The starting design is a helical minibinder of 82 residues, which lies against a DUF5602 domain-containing protein from Bacillaceae using its first two helices and the loop between them. All structures and binding outcomes here are computed predictions, and none has been measured in an experiment.

Target sequence: MTTKEDGSVYLLVLPKGVIKLTPSVPKMGEHWAIPSTMPLGPIYGVEKGKLVFIEQMPAQEVFTKGESIVDLDGMKGLPSPSINHTNIEFQEHGHEGYEVPHYDIHHYFITPDARDAIPGDIPPH

Starting binder sequence: SPKAEEERRQRLRFFAHFLGLLVTNGESDLEHILKLHKAVLETAGLERTEAEVRRFVEGLKEAHRRGGPEETRRAIERILAQ

Predicted structure:
């Protein structure tokens, strides 16, 4: 749980149990999540202390088998900004740590231009 | 159950990967690295004191300074082998 110390300037307060998984990644920011929900998510994207997205990573098999995922956690207890746009991106071979075919579903709270301007703290792939 | 064990191993690989990522890219806030390492230990069913966790995280940073990402990965794999 992240706790505000001074109360004079807003700070992002994430749900209890959410931990940082990555440094700021270009065009995405930091990835934060509750470990027990992974790899499905939700993953909260954070850049400079502000929410920039919520993400889920369902396996391709869920869709091809006609299975349903219901009641995915959302923004409970967080600021609820409007979704600006959604990217649904197929990862045919997955990625390191989650090497099954899956979709990355990003619900961004910022514009595509603001998203693309995020420099990140690590090199792009 | 076999399904639950497979899901646990998937989460362990996930968190081990992210722990390596934070360490190798110089995460400046030690508390973030400590929390993720604790998640790795909990997923693996390992118990460690706060002092032990801090010592291991410092060891990971030293492994990175000494031998970069490969040495860091080997250090994390030793935890996973327990």
């Amino acid at each position: 749980m992240t706790t505000k110390e001074d109360g004079s300037v807003y700070l992002l307060v994430l749900p209890k149990g959410v931990i940082k998984l990555t440094p700021s990644v270009p065009k995405m920011g930091e990835h934060w999540a509750i470990p027990s929900t992974m790899p499905l998510g939700p993953i909260y994207g954070v850049e400079k202390g502000k929410l920039v997205f919520i993400e889920q990573m369902p396996a391709q098999e869920v869709f091809t088998k006609g299975e349903s995922i219901v009641d995915l956690d959302g923004m409970k207890g967080l600021p609820s900004p409007s979704i600006n746009h959604t990217n649904i991106e197929f990862q045919e071979h997955g990625h390191e740590g989650y090497e099954v075919p899956h979709y990355d579903i990003h619900h961004y709270f910022i514009t595509p231009d603001a998203r693309d301007a995020i420099p990140g703290d690590i090199p792009p792939h | 159950s076999p399904k639950a064990e497979e899901e646990r191993r998937q989460r362990l690989r996930f968190f081990a990967h992210f722990l390596g990522l934070l360490v190798t890219n110089g995460e400046s806030d030690l508390e973030h690295i400590l929390k993720l390492h604790k998640a790795v230990l909990e997923t693996a069913g390992l118990e460690r004191t706060e002092a032990e966790v801090r010592r291991f995280v410092e060891g990971l940073k030293e492994a990175h300074r000494r031998g970069g990402p490969e040495e860091t990965r080997r250090a994390i794999e030793r935890i996973l082998a327990q």

The site consists mostly of target loops. On binder helix 1, Phe14 sits among the target's Met38, Pro39, Met57, Gly97 and Tyr98, while Phe18, Leu21 and Leu22 cover the target's stretch from Leu21 to Pro23. In the binder's loop, Glu27 forms a salt bridge with target Lys20, and helix 2 rests against the target's Ile19, Lys20, Leu21, Trp32 and Pro35. Below, residues belong to the binder unless assigned to the target.

## Positions 25 and 32

What does N25S+H32F do to the starting design? It is predicted to weaken binding greatly. Asn25 in the loop touches target Ile122, and His32 on helix 2 lies against target Lys20 and Trp32. Serine shortens the first side chain and phenylalanine removes the polarity of the second, but the variant cannot be placed reliably, so neither can be singled out.

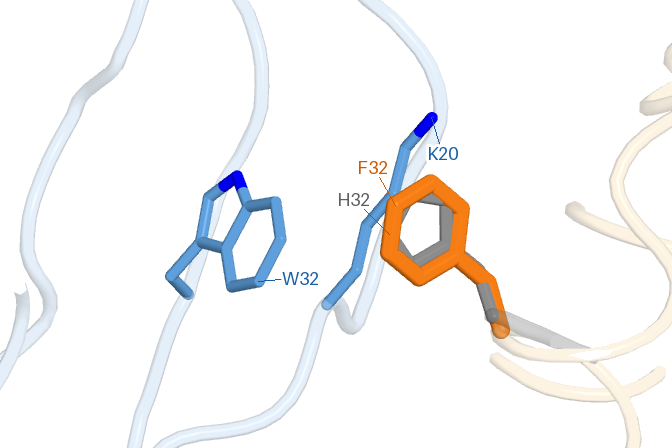
H32F is shown beside target Lys20 and Trp32, with the old side chain gray, the new one orange and target residues blue. These views use one predicted model apiece and draw its polar contacts as dashes; the description keeps to bonds found in a majority of the models.

## Positions 14 and 22

How does helix 1 take F14M+L22W? The pair is predicted to be neutral and is not kept. Met14 retains the ring's neighbors except target Met57 and adds a backbone hydrogen bond to target Gly97. Trp22 hydrogen-bonds to the backbone of target Leu21, but Glu27 loses its salt bridge and helix 2 loses some contact, so gains and losses may cancel.

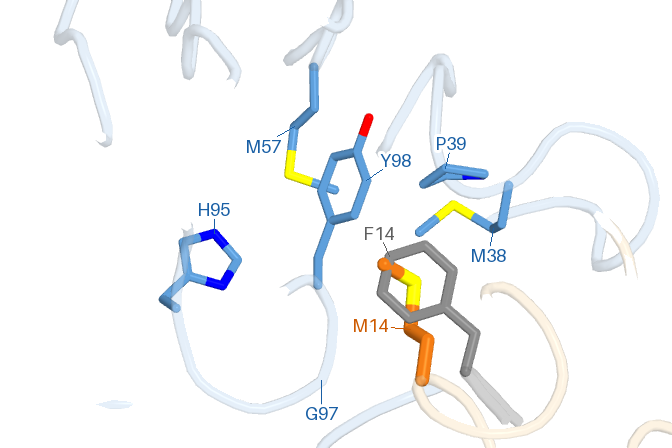
F14M is shown among target Met38, Pro39, Met57, Gly97 and Tyr98.

## Positions 11, 14 and 36

What about three hydrophobic replacements, R11F+F14L+L36V? The result is a large predicted loss. Arg11 and Phe14 both touch target Met38, while Leu36 meets target Ile19 and Leu21. Removing a charge and shrinking two side chains may disturb both patches, though there is no dependable structure to confirm it.

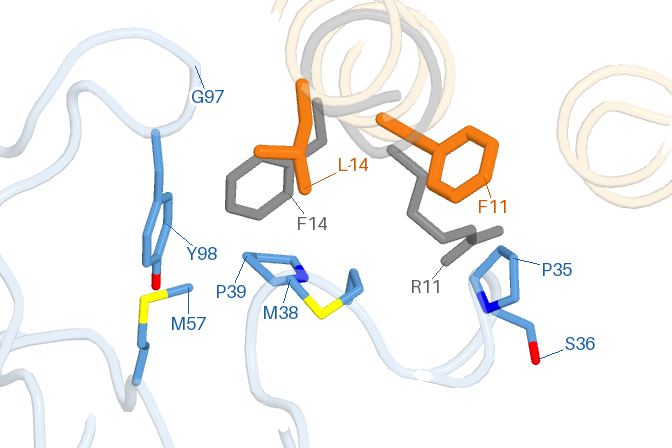
F14L and R11F appear with target Pro35, Met38, Pro39 and Tyr98.

## Positions 17 and 27

Where does H17K+E27W rank? It is far inferior by the score. His17 lies against target Glu96 and Gly97, where lysine might seem a good match, but tryptophan cannot keep Glu27's salt bridge to target Lys20. Where either new side chain settles is uncertain.

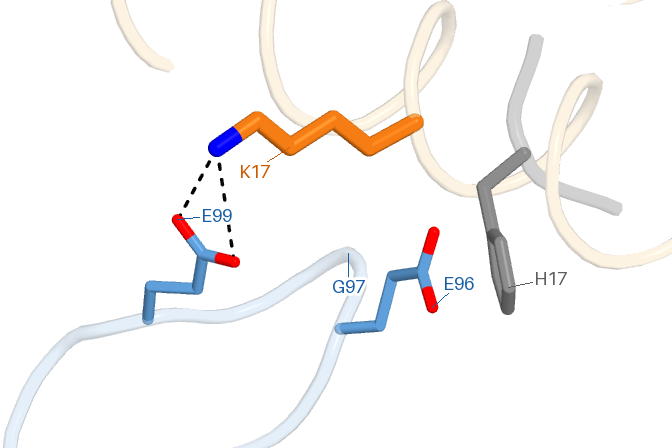
H17K is shown near target Glu96, Gly97 and Glu99.

## Positions 14, 21 and 27

Does F14H+L21F+E27D raise or lower affinity? Predicted affinity is much lower, and no binding mode is well defined. Histidine brings polarity to Phe14's largely nonpolar surroundings, phenylalanine adds bulk where Leu21 meets target Thr22 and Pro23, and aspartate shortens the reach toward target Lys20. Any of these could contribute.

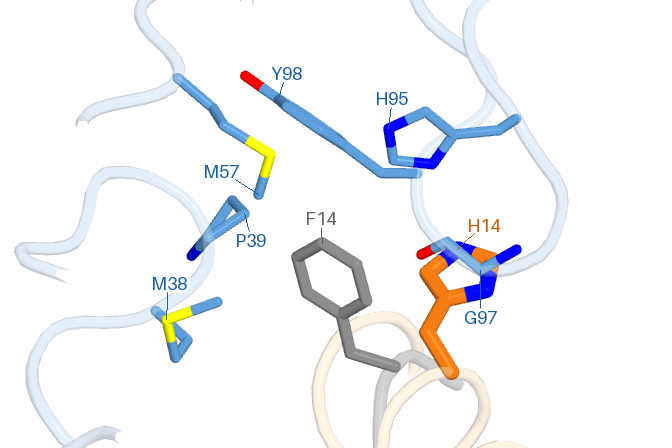
F14H, laid onto the earlier design's pose, is shown with target Met38, Pro39, Met57 and Tyr98.

## Positions 21 and 32

What follows from adding two charges with L21R+H32E? This is predicted to be deleterious. Leu21 rests on target Thr22 and Pro23, which arginine only grazes, while Glu32 keeps histidine's contacts with target Lys20 and Trp32. Looser packing at position 21 is a plausible cause, though the mutations are not separated.

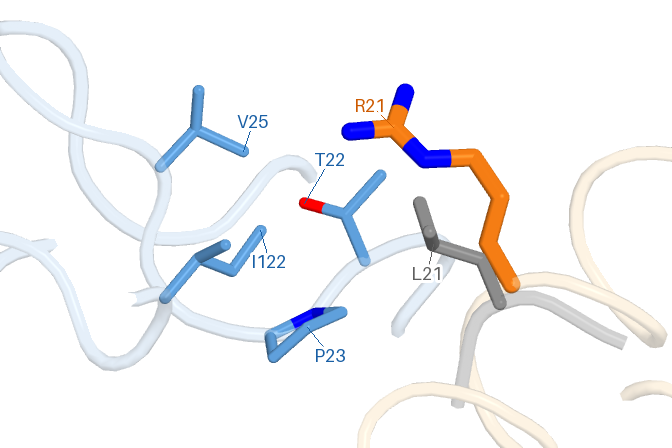
L21R is shown with target Thr22, Pro23, Val25 and Ile122.

## Positions 11 and 22

How does R11D+L22I fare? It brings a large predicted loss and no trustworthy placement. Aspartate shortens the side chain beside target Met38 and reverses its charge. Isoleucine branches closer to the backbone than Leu22, which may fit less well along target Leu21, Thr22 and Pro23.

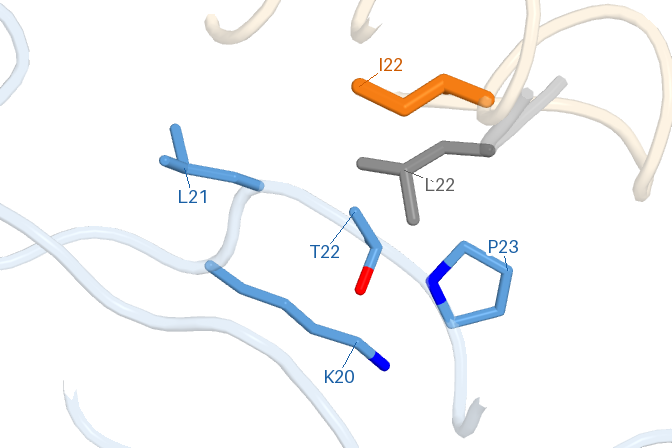
L22I appears beside target Lys20, Leu21, Thr22 and Pro23.

## Positions 21 and 22

What if neighboring leucines become charged, in L21K+L22E? Binding is predicted to weaken sharply. Both leucines cover target Thr22 and Pro23, and burying charges there would mean stripping away their water. That remains an inference, since the variant's position is unresolved.

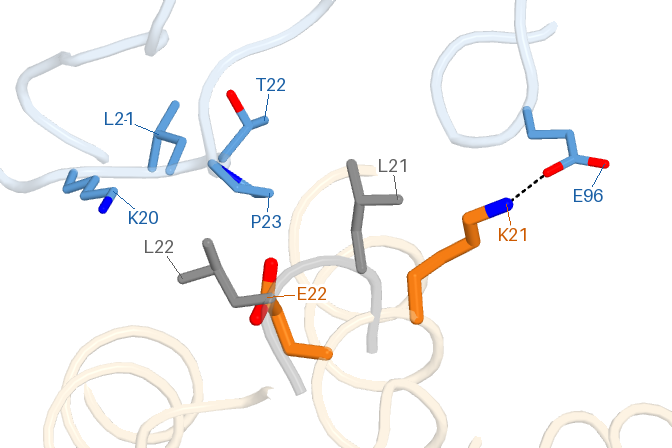
L22E and L21K are shown with target Lys20, Leu21, Thr22, Pro23 and Glu96.

## Positions 14, 15 and 22

Which way does F14W+F15L+L22E move the design? Predicted affinity falls steeply, with no reliable complex to inspect. The ring at 14 grows, the side chain facing target Pro35 and Met38 shrinks, and Leu22 again becomes an acid. L22E is shared with the previous loss, making it a suspect without isolating it.

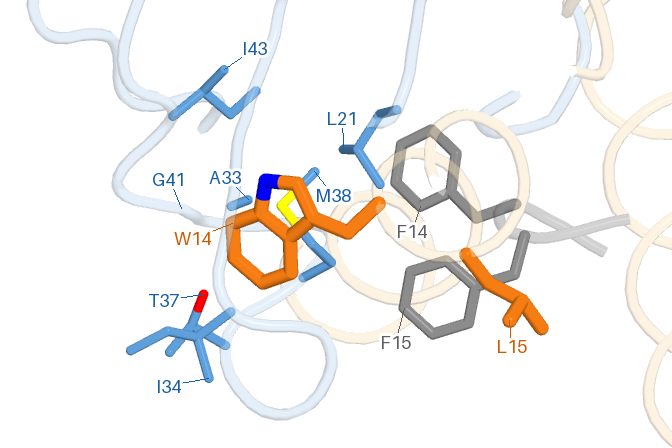
F14W and F15L, laid onto the earlier design's pose, appear with target Leu21, Ile34, Thr37 and Met38.

## Positions 15 and 27

What do the two hydroxyl groups of F15Y+E27S bring? The variant is far inferior by the score. Tyrosine adds a polar tip where Phe15 meets the nonpolar target Pro35 and Met38, and serine gives up the charge that pairs with target Lys20. The modelled arrangement is too uncertain to apportion the loss.

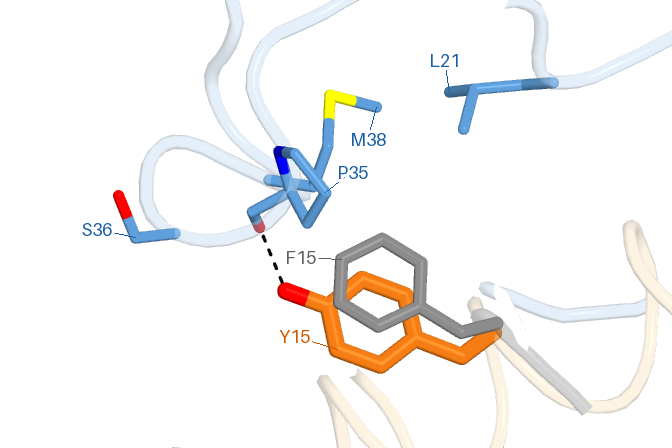
F15Y is shown beside target Leu21, Pro35, Ser36 and Met38.

## Positions 15, 27 and 35

And how does F15L+E27K+K35Q compare? It is predicted to strengthen binding greatly and becomes the running best. Position 27 changes partners, trading glutamate's salt bridge with target Lys20 for lysine's with target Asp121. Leu15 still meets target Pro35 and Met38, and Gln35 still touches target Ile19.

Elsewhere, Arg11 gains hydrogen bonds to the backbone of target Ser36 and Met38, and Phe14's backbone bonds to target Gly97, although Leu22 slips off target Leu21. The smaller Leu15 may let helix 1 settle closer while Lys27 anchors the loop, but the credit belongs to the three mutations together.

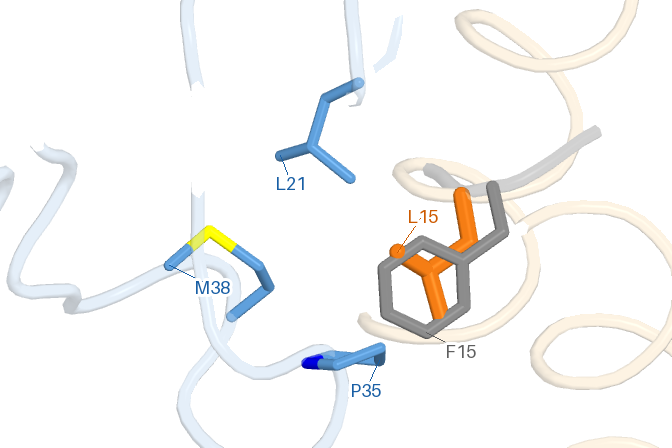
F15L is shown with target Leu21, Pro35 and Met38.

## Positions 25 and 32 again

On this new background, what does N25I+H32F do? It is predicted to be strongly deleterious and leaves the binder's placement in doubt. Asn25 now touches target Pro23 and hydrogen-bonds to the backbone of target Asp121, a bond isoleucine's side chain cannot make. H32F again accompanies a large loss, but again alongside a change at 25.

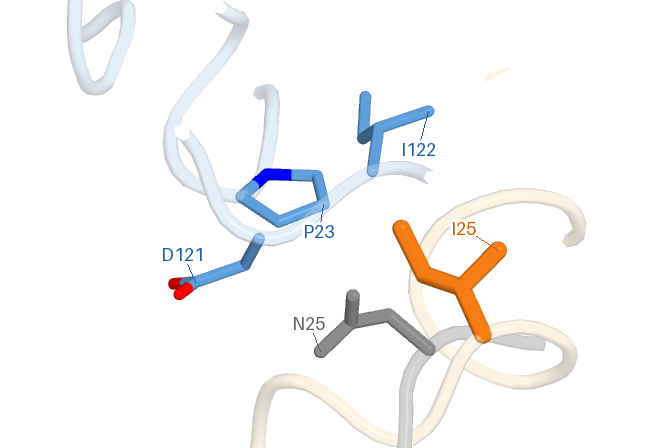
N25I, laid onto the earlier design's pose, appears with target Pro23, Asp121 and Ile122.

## Positions 26 and 56

What comes of G26P+F56E, in the loop and helix 3? There is a predicted gain, and both are carried forward. Neither position holds a steady target contact before or after in this comparison. Leu22 regains target Leu21, while the binder's Leu21 loses its contacts. Proline may stiffen the loop, but the contacts do not explain the gain.

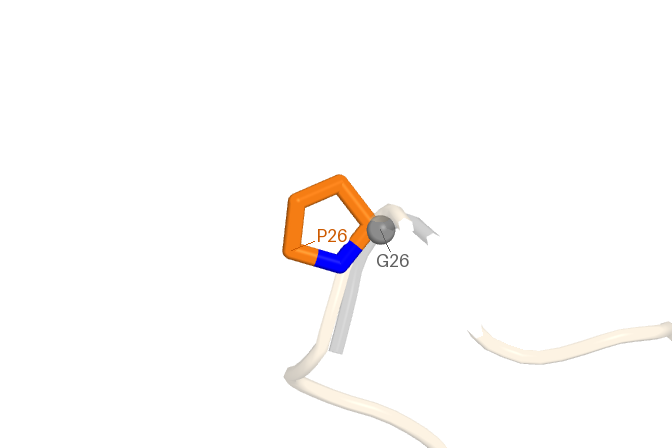
G26P is shown with no target residue close enough to be drawn.

## Positions 13 and 36

Does R13H+L36Y help or hurt? Predicted affinity is far below that of the running best. Arg13 only brushes target Gly97, whereas histidine rests on it and hydrogen-bonds to target Glu99. Tyr36 keeps leucine's neighbors, target Ile19 and Leu21. However, Phe14 loses its backbone hydrogen bond, Leu15 leaves target Met38 and Phe18 leaves target Leu21, suggesting that helix 1 is unseated.

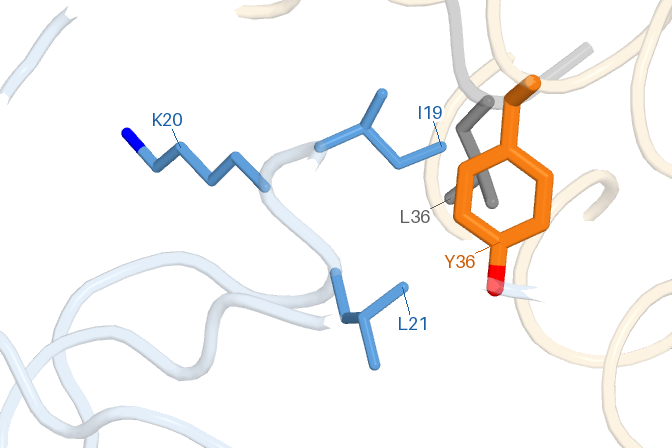
L36Y is shown beside target Ile19, Lys20 and Leu21.

## Positions 22 and 25

How about L22I+N25R? It is inferior to the running best by the score. Leu22 lies along target Leu21, Thr22 and Pro23, but isoleucine only skims target Lys20 and Leu21. Arg25 keeps target Pro23 and loses the hydrogen bond to target Asp121. Renewed contact between binder Leu21 and target Thr22 apparently does not compensate.

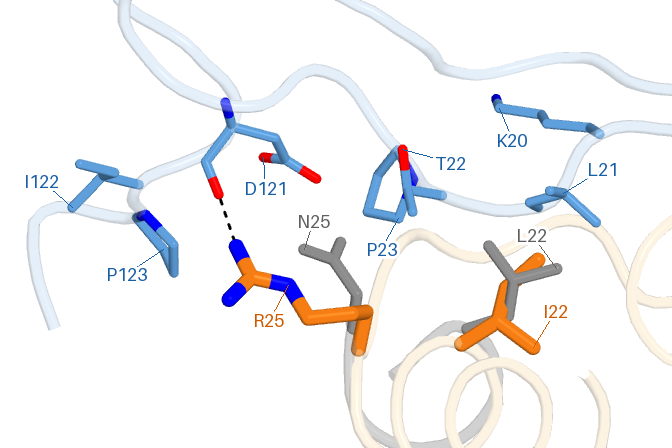
N25R and L22I appear with target Lys20, Leu21, Pro23 and Asp121.

## Positions 10 and 14

What happens when helix 1 carries Q10W+F14I? The pair is predicted to be beneficial and joins the running best. Gln10 touches target Pro39 and Tyr98, whereas tryptophan spreads across target Tyr98, Glu99 and Val100. Ile14 gives up target Met57 but retains phenylalanine's other contacts, including the backbone hydrogen bond. The broad indole ring may supply the gain, though it is not tested alone.

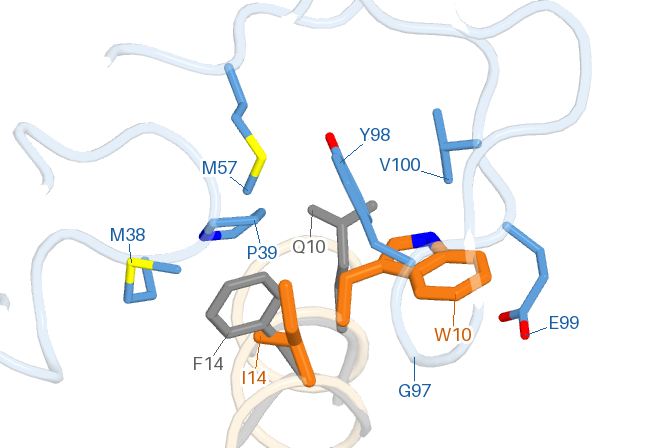
F14I and Q10W are shown with target Met38, Pro39, Gly97, Tyr98, Glu99 and Val100.

## Positions 7 and 17

What is the effect of E7R+H17Y? Predicted affinity is about the same, so the running best stands. Glu7 has no stable target partner, and arginine only just reaches target Pro39. Tyr17 lies on target Glu96 and Gly97 as histidine does, suggesting that either ring serves, although Leu15 loses touch with target Met38.

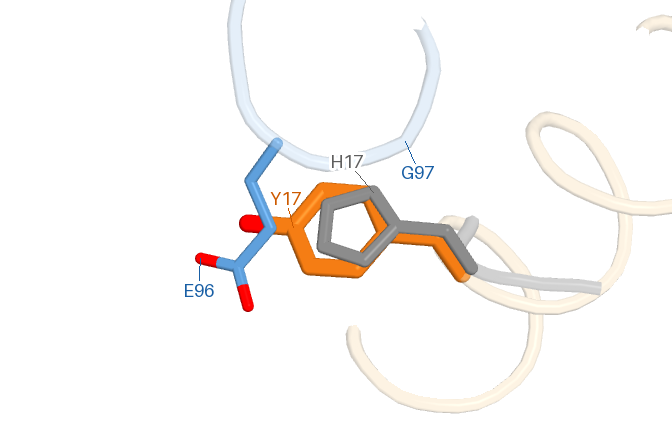
H17Y is shown beside target Glu96 and Gly97.

## Positions 3 and 15

Where does K3Q+L15E leave the design? It produces a large predicted loss. Gln3 removes a positive charge near target Lys65, which ought to ease repulsion. But where Leu15 covers target Pro35 and Met38, glutamate scarcely reaches the proline, and Ile14 parts from target Met38 and Gly97. A charge on this nonpolar patch is the likelier cause.

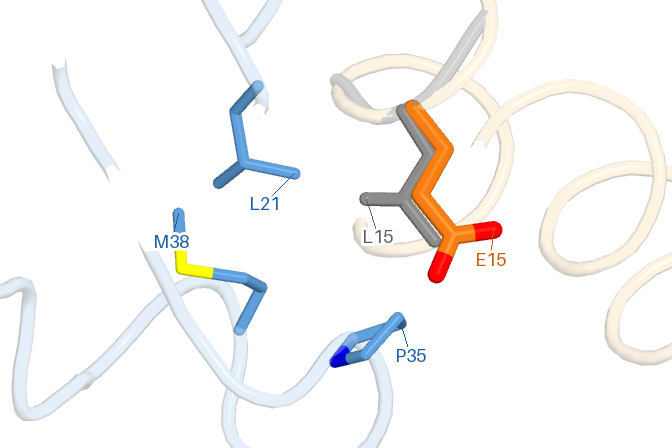
L15E is shown with target Leu21, Pro35 and Met38.

## What the target wants

The best design overall carries Q10W+F14I+F15L+G26P+E27K+K35Q+F56E. It is far superior to the start by the score, and its interface is predicted with confidence.

Final binder sequence: SPKAEEERRWRLRILAHFLGLLVTNPKSDLEHILQLHKAVLETAGLERTEAEVRREVEGLKEAHRRGGPEETRRAIERILAQ

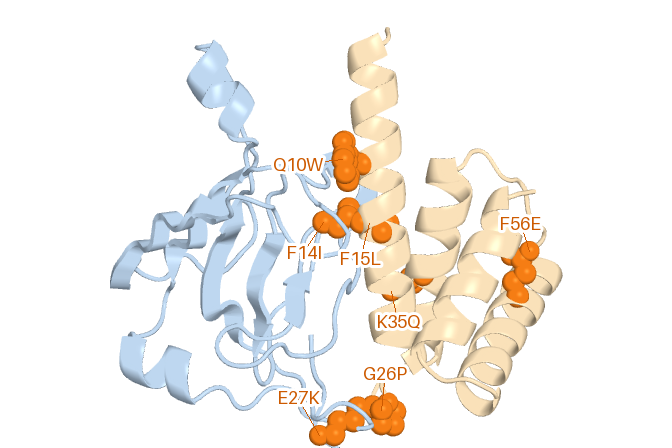
The final complex shows the target in pale blue and the binder in pale orange, with side chains that differ from the start as orange spheres.

The predictions favor a mostly hydrophobic face on helix 1: a broad ring at 10 over target Tyr98, nonpolar side chains at 14 and 15 around target Met38, and Phe18 and Leu22 along target Leu21 and Thr22. Hydrogen bonds to the target's backbone, from Arg11 and the backbone of position 14, accompany this packing, and position 17 accepts histidine or tyrosine.

In the loop, they favor Asn25, Pro26, which touches target Pro124 in the final model, and a positive charge at 27 facing target Asp121. On helix 2, they favor keeping His32 against target Lys20 and Trp32, and Leu36 against target Ile19 and Leu21.

They disfavor variants with charges at 15, 21 or 22, isoleucine at 22, or replacements at 11, 25, 32 or 36. Every variant changes several residues, so these preferences rest on combinations and remain inferences for any single position.